# Side-chain replacements in a minibinder against a bacterial MmcQ/YjbR protein

The target is a bacterial DNA-binding protein of the MmcQ/YjbR family.

Target sequence: MKAEEFRTLALSFRGAIESQHMGHPDFRVGGKIFATLGTKNDVAMVKLKPEQQSAFIEEWPDIFYPASGTWGQRGATMIRLSKADKSSARKALTTAWKNISSFGG

Starting binder: QRLSRRRYRRIWRDLAEFPDDFLRAQREDGAPVRMTPEFAEAFVRYFLAMEGGDPDVVRVAEDYLRYLRRRL

Backbone model:
Amino acid sequence: MKAEEFRTLALSFRGAIESQHMGHPDFRVGGKIFATLGTKNDVAMVKLKPEQQSAFIEEWPDIFYPASGTWGQRGATMIRLSKADKSSARKALTTAWKNISSFGG
Amino acid sequence: QRLSRRRYRRIWRDLAEFPDDFLRAQREDGAPVRMTPEFAEAFVRYFLAMEGGDPDVVRVAEDYLRYLRRRL
């Protein structure tokens, strides 16, 4: 899918806003990041829990892979936009959005 | 409350070391980018947004910002 399609899809979630960090687009709800978009428009990232990350990679190994470093170990998951479709991306974004929007005590 | 010395030190290390790897990935030639006070503050805000409002991370990040402002 195209980066513009990913951006539109991320912004379709309730309370989602586009922001940026150090020049890189990100998508937030309640001030917390649930997804980001790479500057070259070839990758995106979604914030998943580790068990969710494993499930997405197992089902779509050509689309999803762990982010590098500590955040990848904590569930941050990269998306190969060239391999992703709206269905797989929506499932990942829904999961990430639900993780943040259910952040209540 | 739940913040042990080990967890405090781990969060501090993440704040101090992760920006170098992040900056390297941003540069097209791979050269290290000099850490400025402005970049350090922007990175801390990004880190807080990524960590989802964890109060332990907030506390350590505030300490780290005070440290940076006094040294930079």

All structures and binding effects described here, however plausible, are computed predictions and have not been measured.

## Trial 1

Introducing Pro19Leu into the binder increases its predicted affinity. Neither residue touches the target consistently, so the effect is probably indirect, perhaps because leucine suits helix 1 better than proline. Nearby, binder Phe18 gains contact with target Thr70 and Arg74, and binder Asp21 hydrogen-bonds to the Thr70 backbone, although some helix 2 contacts are lost. This variant becomes the parent, the design on which further replacements are made.

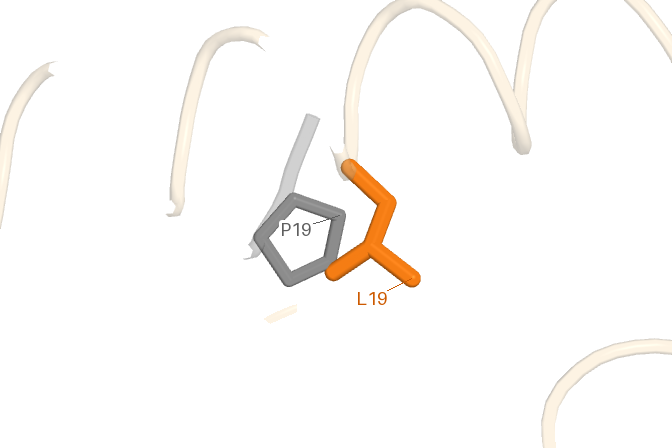
Pro19Leu, with the old side chain gray and the new one orange; target residues, blue elsewhere, are too distant to appear. In every panel, a dashed line is a polar contact in that particular model; only those that persist from model to model count as bonds in the text.

## Trial 2

With Ala49Pro+Glu51Phe, the binder is predicted to bind far more loosely, and no reliable complex emerges. In the parent, Ala49 of helix 2 forms a backbone hydrogen bond with Ile33 on a target strand, and Glu51 forms a salt bridge with target Arg74. Proline may distort that backbone, while phenylalanine cannot pair charges. Either could be responsible.

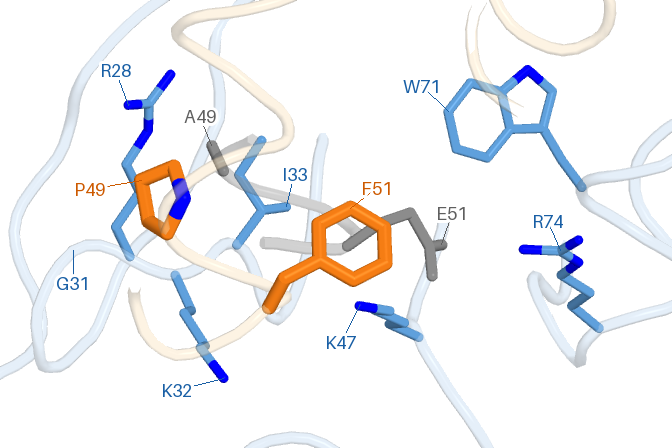
Ala49Pro+Glu51Phe laid onto the parent's pose, near target Ile33, Trp71 and Arg74.

## Trial 3

Met50Glu likely disfavors complex formation strongly, leaving the binder's placement uncertain. The parent's methionine nestles among target Ile33, Met45, Lys47 and Trp71. Despite the nearby lysine, burying a carboxylate in this largely nonpolar pocket is presumably costly.

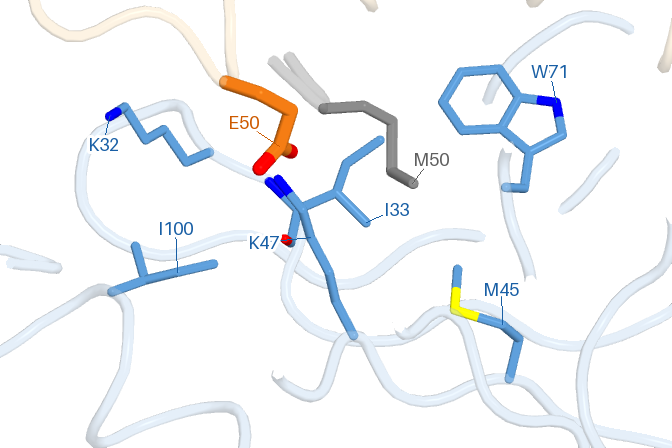
Met50Glu laid onto the parent's pose, among target Ile33, Met45, Lys47 and Trp71.

## Trial 4

Introducing Phe18Met+Tyr46Arg+Glu51Arg sharply decreases predicted affinity, and the complex cannot be modelled with confidence. One arginine displaces a ring that lies against target His21, Ile33 and Trp71, and the other puts positive charge beside target Arg74. Both seem unfavorable, but neither can be separated from the loss of the binder's Phe18 ring.

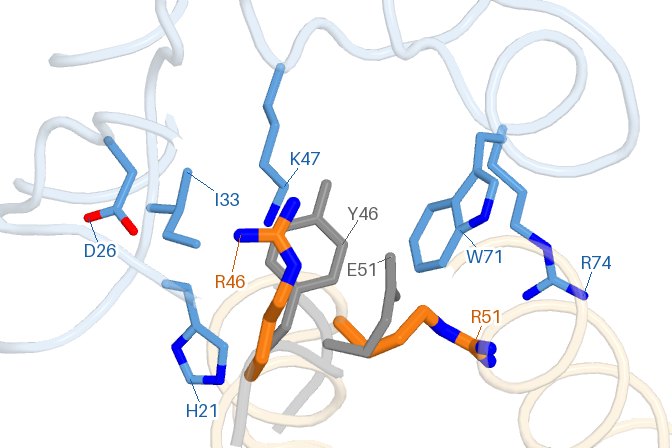
Tyr46Arg+Glu51Arg, with target His21, Ile33, Trp71 and Arg74.

## Trial 5

With Glu28Leu, the binder is expected to bind much as before. This helix 1 position makes no lasting contact with the target in either form, which probably explains its indifference to charge. The parent is retained.

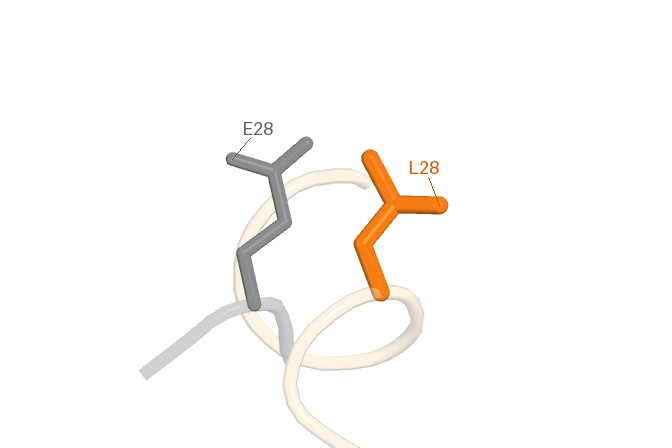
Glu28Leu, with the parent laid onto the new pose and no target residue close enough to draw.

## Trial 6

Phe22Tyr+Tyr46Trp+Ala49Glu likely weighs heavily against complex formation, and no dependable binding mode is found. In the parent, Phe22 rests on target Met22, while Tyr46 and Ala49 both touch target Ile33. All three side chains grow, so crowding is plausible, as is a penalty for placing charge against isoleucine.

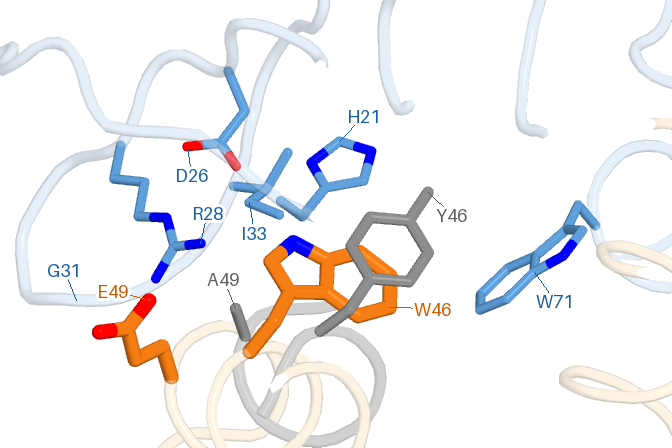
Tyr46Trp+Ala49Glu laid onto the parent's pose, near target His21, Ile33 and Trp71.

## Trial 7

Introducing Phe18Trp leaves predicted affinity essentially unchanged. Tryptophan meets the same target residues as phenylalanine: Thr70, Trp71 and Arg74. This helical surface apparently has room for a larger ring without rewarding it, and the parent keeps Phe18.

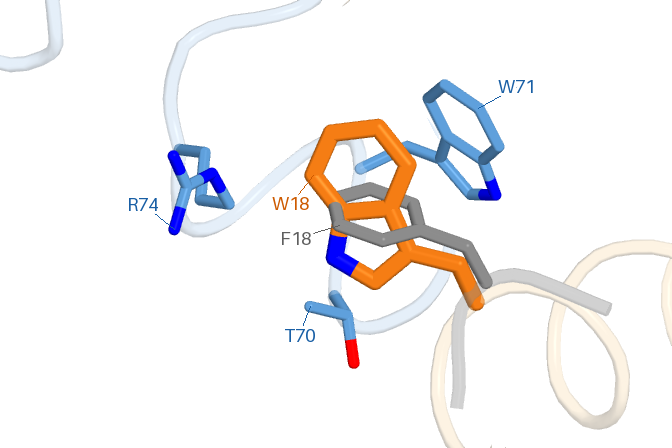
Phe18Trp beside target Thr70, Trp71 and Arg74.

## Trial 8

The Phe39Gln+Ala49Glu variant is predicted to bind much more loosely, with no trustworthy placement on the target. Glutamine replaces a helix 2 ring that covers target Met22, and glutamate again occupies the site beside target Ile33. Both put polar groups against nonpolar surfaces, and either may cause the decline.

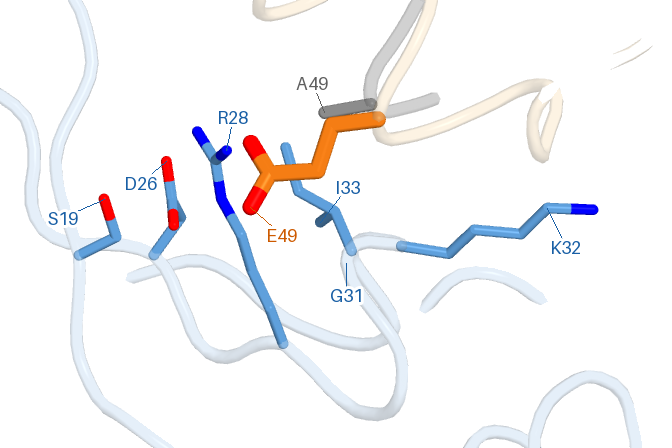
Ala49Glu laid onto the parent's pose, near target Arg28, Lys32 and Ile33.

## Trial 9

Phe18Ser+Tyr46Phe likely favors complex formation. Ser18 gives up the ring's contact with target Arg74 but hydrogen-bonds to Thr70 and still touches Trp71. Phe46 stays against target His21 and Ile33 while losing Trp71, which binder Phe47 now reaches. The new hydrogen bond may help, as may removing a hydroxyl from nonpolar surroundings. Both replacements pass into the parent, their separate contributions unknown.

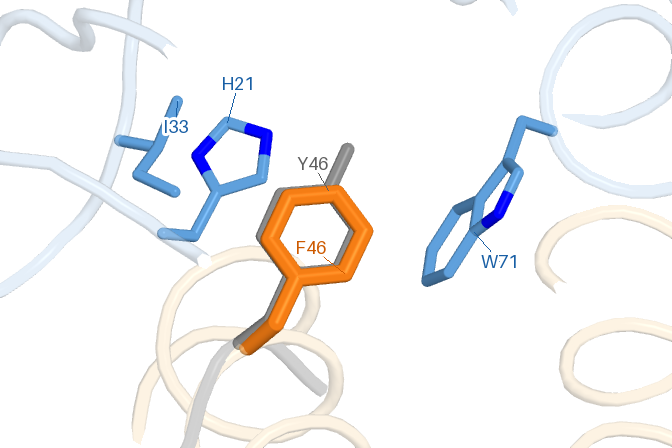
Tyr46Phe with target His21, Ile33 and Trp71.

## Trial 10

Introducing Ala49Ile greatly decreases predicted affinity and yields no credible complex. Here position 49 changes alone, and it stays nonpolar. The branched side chain probably obstructs the close approach needed for the backbone hydrogen bond to target Ile33. A need for a small, helix-compatible residue would also fit the earlier proline and glutamate variants.

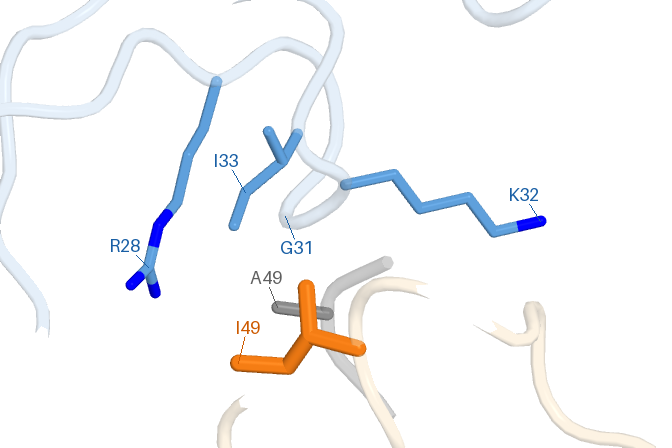
Ala49Ile beside target Arg28, Gly31, Lys32 and Ile33.

## Trial 11

With Met50His, modelled binding is far looser and the binder's position is unresolved. Histidine, like glutamate, brings polar atoms into the pocket lined by target Ile33, Met45 and Trp71. Together these single replacements suggest that the pocket needs a nonpolar occupant.

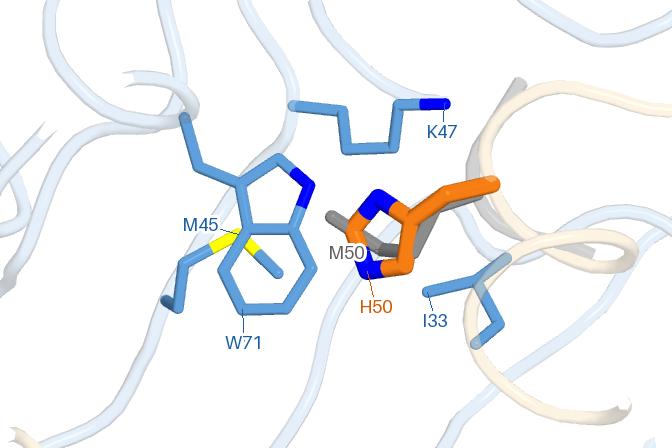
Met50His among target Ile33, Met45, Lys47 and Trp71.

## Trial 12

Ala42Met likely disfavors complex formation. Both side chains touch target Met22 from helix 2, and binder Glu51 gains contact with target Arg74. The contacts therefore do not explain the decline, although the site may be too confined for methionine. Alanine stays.

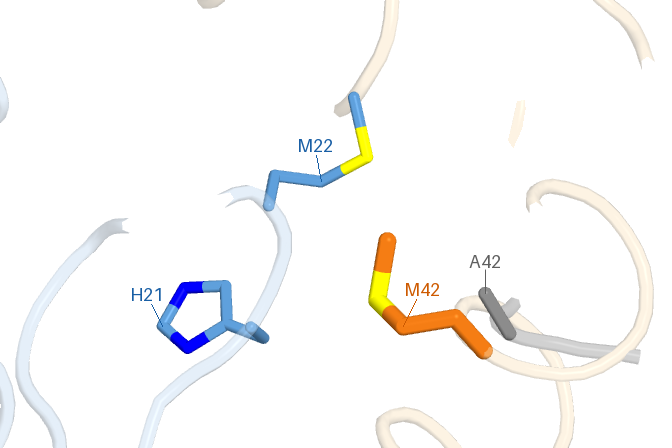
Ala42Met next to target His21 and Met22.

## Trial 13

Introducing Phe46Asn+Phe47Leu lowers predicted affinity steeply, leaving no convincing bound arrangement. The parent's adjacent rings cover target His21 and Ile33 (from position 46) and Trp71 (from position 47). The smaller replacements, one of them polar, probably cover this patch poorly, though neither is tested alone.

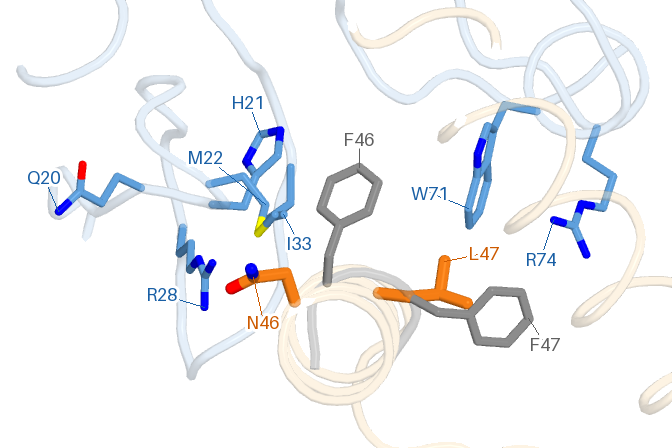
Phe46Asn+Phe47Leu laid onto the parent's pose, near target His21, Ile33 and Trp71.

## Trial 14

With Asp14Ser+Ser18Asn+Met50Phe, the binder is predicted to bind more loosely. Ser14 loses the salt bridge to target Arg74, and Asn18 lacks the hydrogen bond to target Thr70. Phe50 keeps its backbone hydrogen bond to target Lys47 but no longer lies against that residue, while still meeting Ile33, Met45 and Trp71. The pocket thus seems able to admit a nonpolar ring, and the decline cannot be assigned to one replacement.

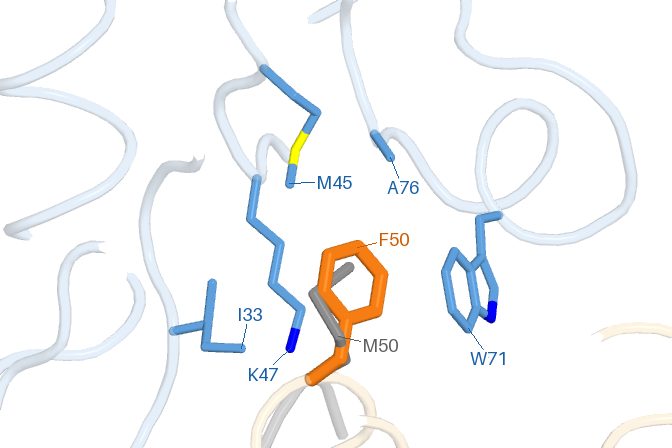
Met50Phe among target Ile33, Met45, Lys47 and Trp71.

## Trial 15

Asp14Leu+Ala31Glu+Phe47Tyr likely favors complex formation strongly. Leu14 trades the salt bridge for nonpolar contact with target Thr70 and Arg74. Glu31, in a binder loop, hydrogen-bonds to target Thr39, where alanine made no stable contact. Tyr47 remains against target Trp71, which also gains a backbone hydrogen bond with binder Ser18 and contact with binder Phe43. The gain belongs to the set, and all three replacements enter the parent.

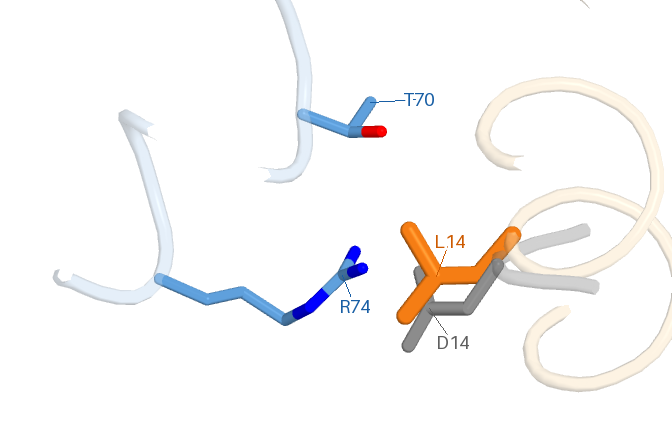
Asp14Leu beside target Thr70 and Arg74.

## Trial 16

Introducing Asp21Glu+Phe39Pro greatly decreases predicted affinity. Asp21 lies against target Gly69 and hydrogen-bonds to Thr70, including its backbone, whereas the longer glutamate only grazes Ser68. Pro39 still touches target Met22 but may disturb helix 2. The binder also loses the contact of Leu14 with target Arg74, the backbone bond of Ser18 to Trp71 and the bond of Glu31 to Thr39. Either replacement could cause this wider loosening.

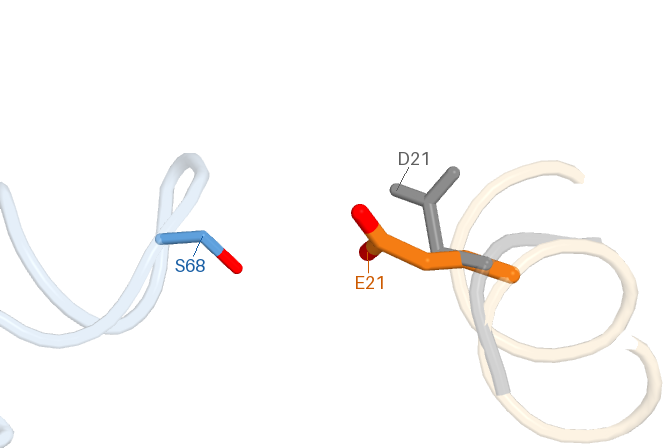
Asp21Glu near target Ser68, with the parent laid onto the new pose.

## Trial 17

The Leu3Ile+Arg24Gln+Glu28Asp variant is expected to bind about as well as the parent. These positions, in the binder's opening loop and helix 1, do not engage the target persistently before or after, consistent with the neutral result. None of the replacements is kept.

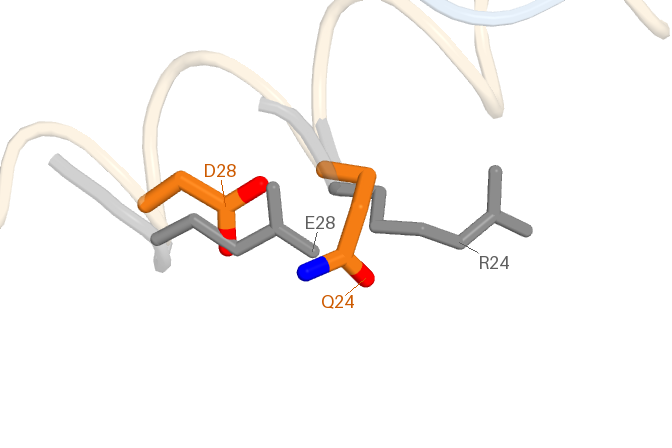
Arg24Gln+Glu28Asp, with no target residue near enough to show.

## Trial 18

Phe22Met+Glu62Arg likely leaves complex formation unaffected. The binder's new methionine preserves contact with target Met22 and also reaches Trp71, suggesting that a flexible nonpolar chain can stand in for the ring. Position 62, in helix 3, stays out of the interface. The parent is unchanged.

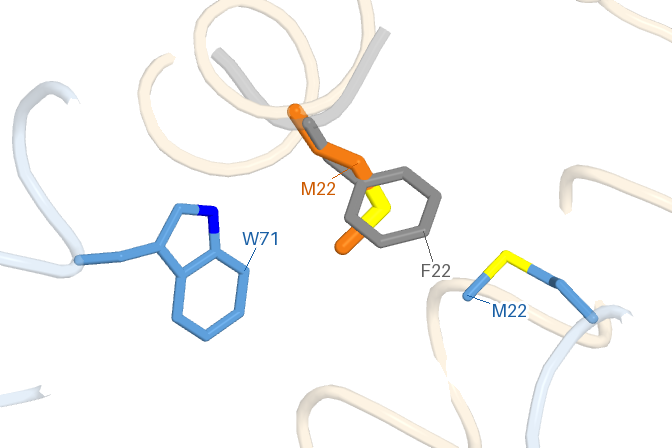
Phe22Met with target Met22 and Trp71.

## Trial 19

Introducing Phe22Met+Gln26Leu+Glu62Arg leaves predicted affinity about the same. The methionine again touches target Met22, and Arg62 remains uninvolved. Leu26 only brushes target His24, losing glutamine's hydrogen bond, but binder Glu31 now bonds to that histidine and may compensate. The parent is retained.

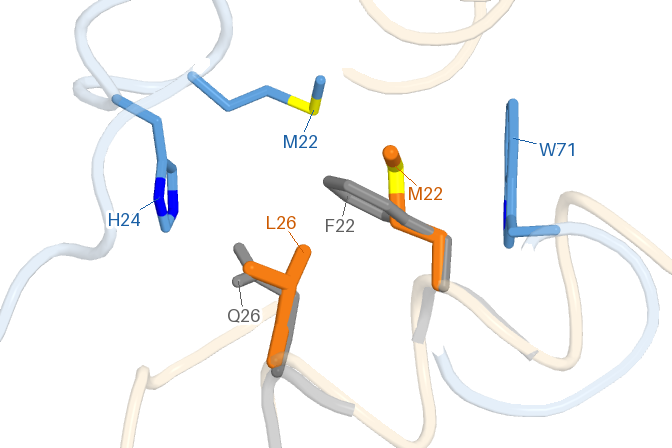
Phe22Met+Gln26Leu with target Met22, His24 and Trp71.

## The best design and the target's preferences

The best design is that of trial 15, carrying Asp14Leu+Phe18Ser+Pro19Leu+Ala31Glu+Tyr46Phe+Phe47Tyr. Its interface is modelled with confidence, and its predicted binding is far better than that of the starting binder.

Final binder: QRLSRRRYRRIWRLLAESLDDFLRAQREDGEPVRMTPEFAEAFVRFYLAMEGGDPDVVRVAEDYLRYLRRRL

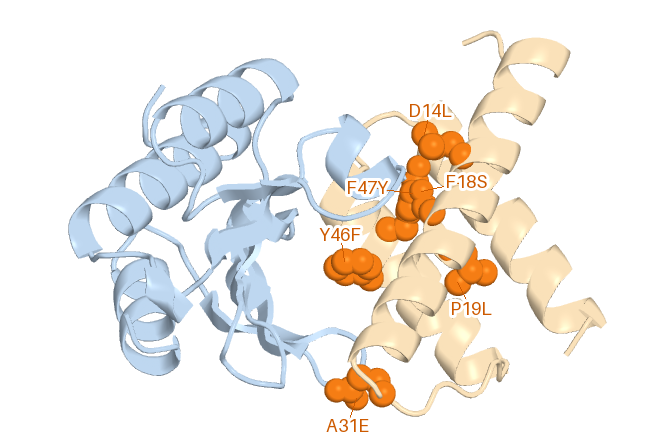
The final complex, with the target pale blue, the binder pale orange and the replaced side chains as orange spheres.

The predictions favor a nonpolar core on binder helix 2. Methionine at position 50 fills the pocket formed by target Ile33, Met45, Lys47 and Trp71, and alanine at 49 accommodates the backbone bond to Ile33. Aromatic residues at binder positions 43, 46 and 47 surround target Trp71, while Ala42, Phe39 and a nonpolar residue at 22 cover target Met22.

Around this core, the favored design places Leu14 against target Thr70 and Arg74, with short hydrogen-bonding side chains, Ser18 and Asp21, directed at Thr70. Binder Glu31 bonds to target Thr39, and Glu51 pairs with target Arg74. The support for these choices comes from combined replacements and modelled contacts. Leucine is preferred to proline at binder position 19, while positions 3, 24, 26, 28 and 62 appear tolerant.

The predictions argue most directly against polar side chains at binder position 50 and added bulk at 49 or 42. Less certainly, they discourage removing the ring at 46 or 39, lengthening Asp21 or giving up the negative charge at 51.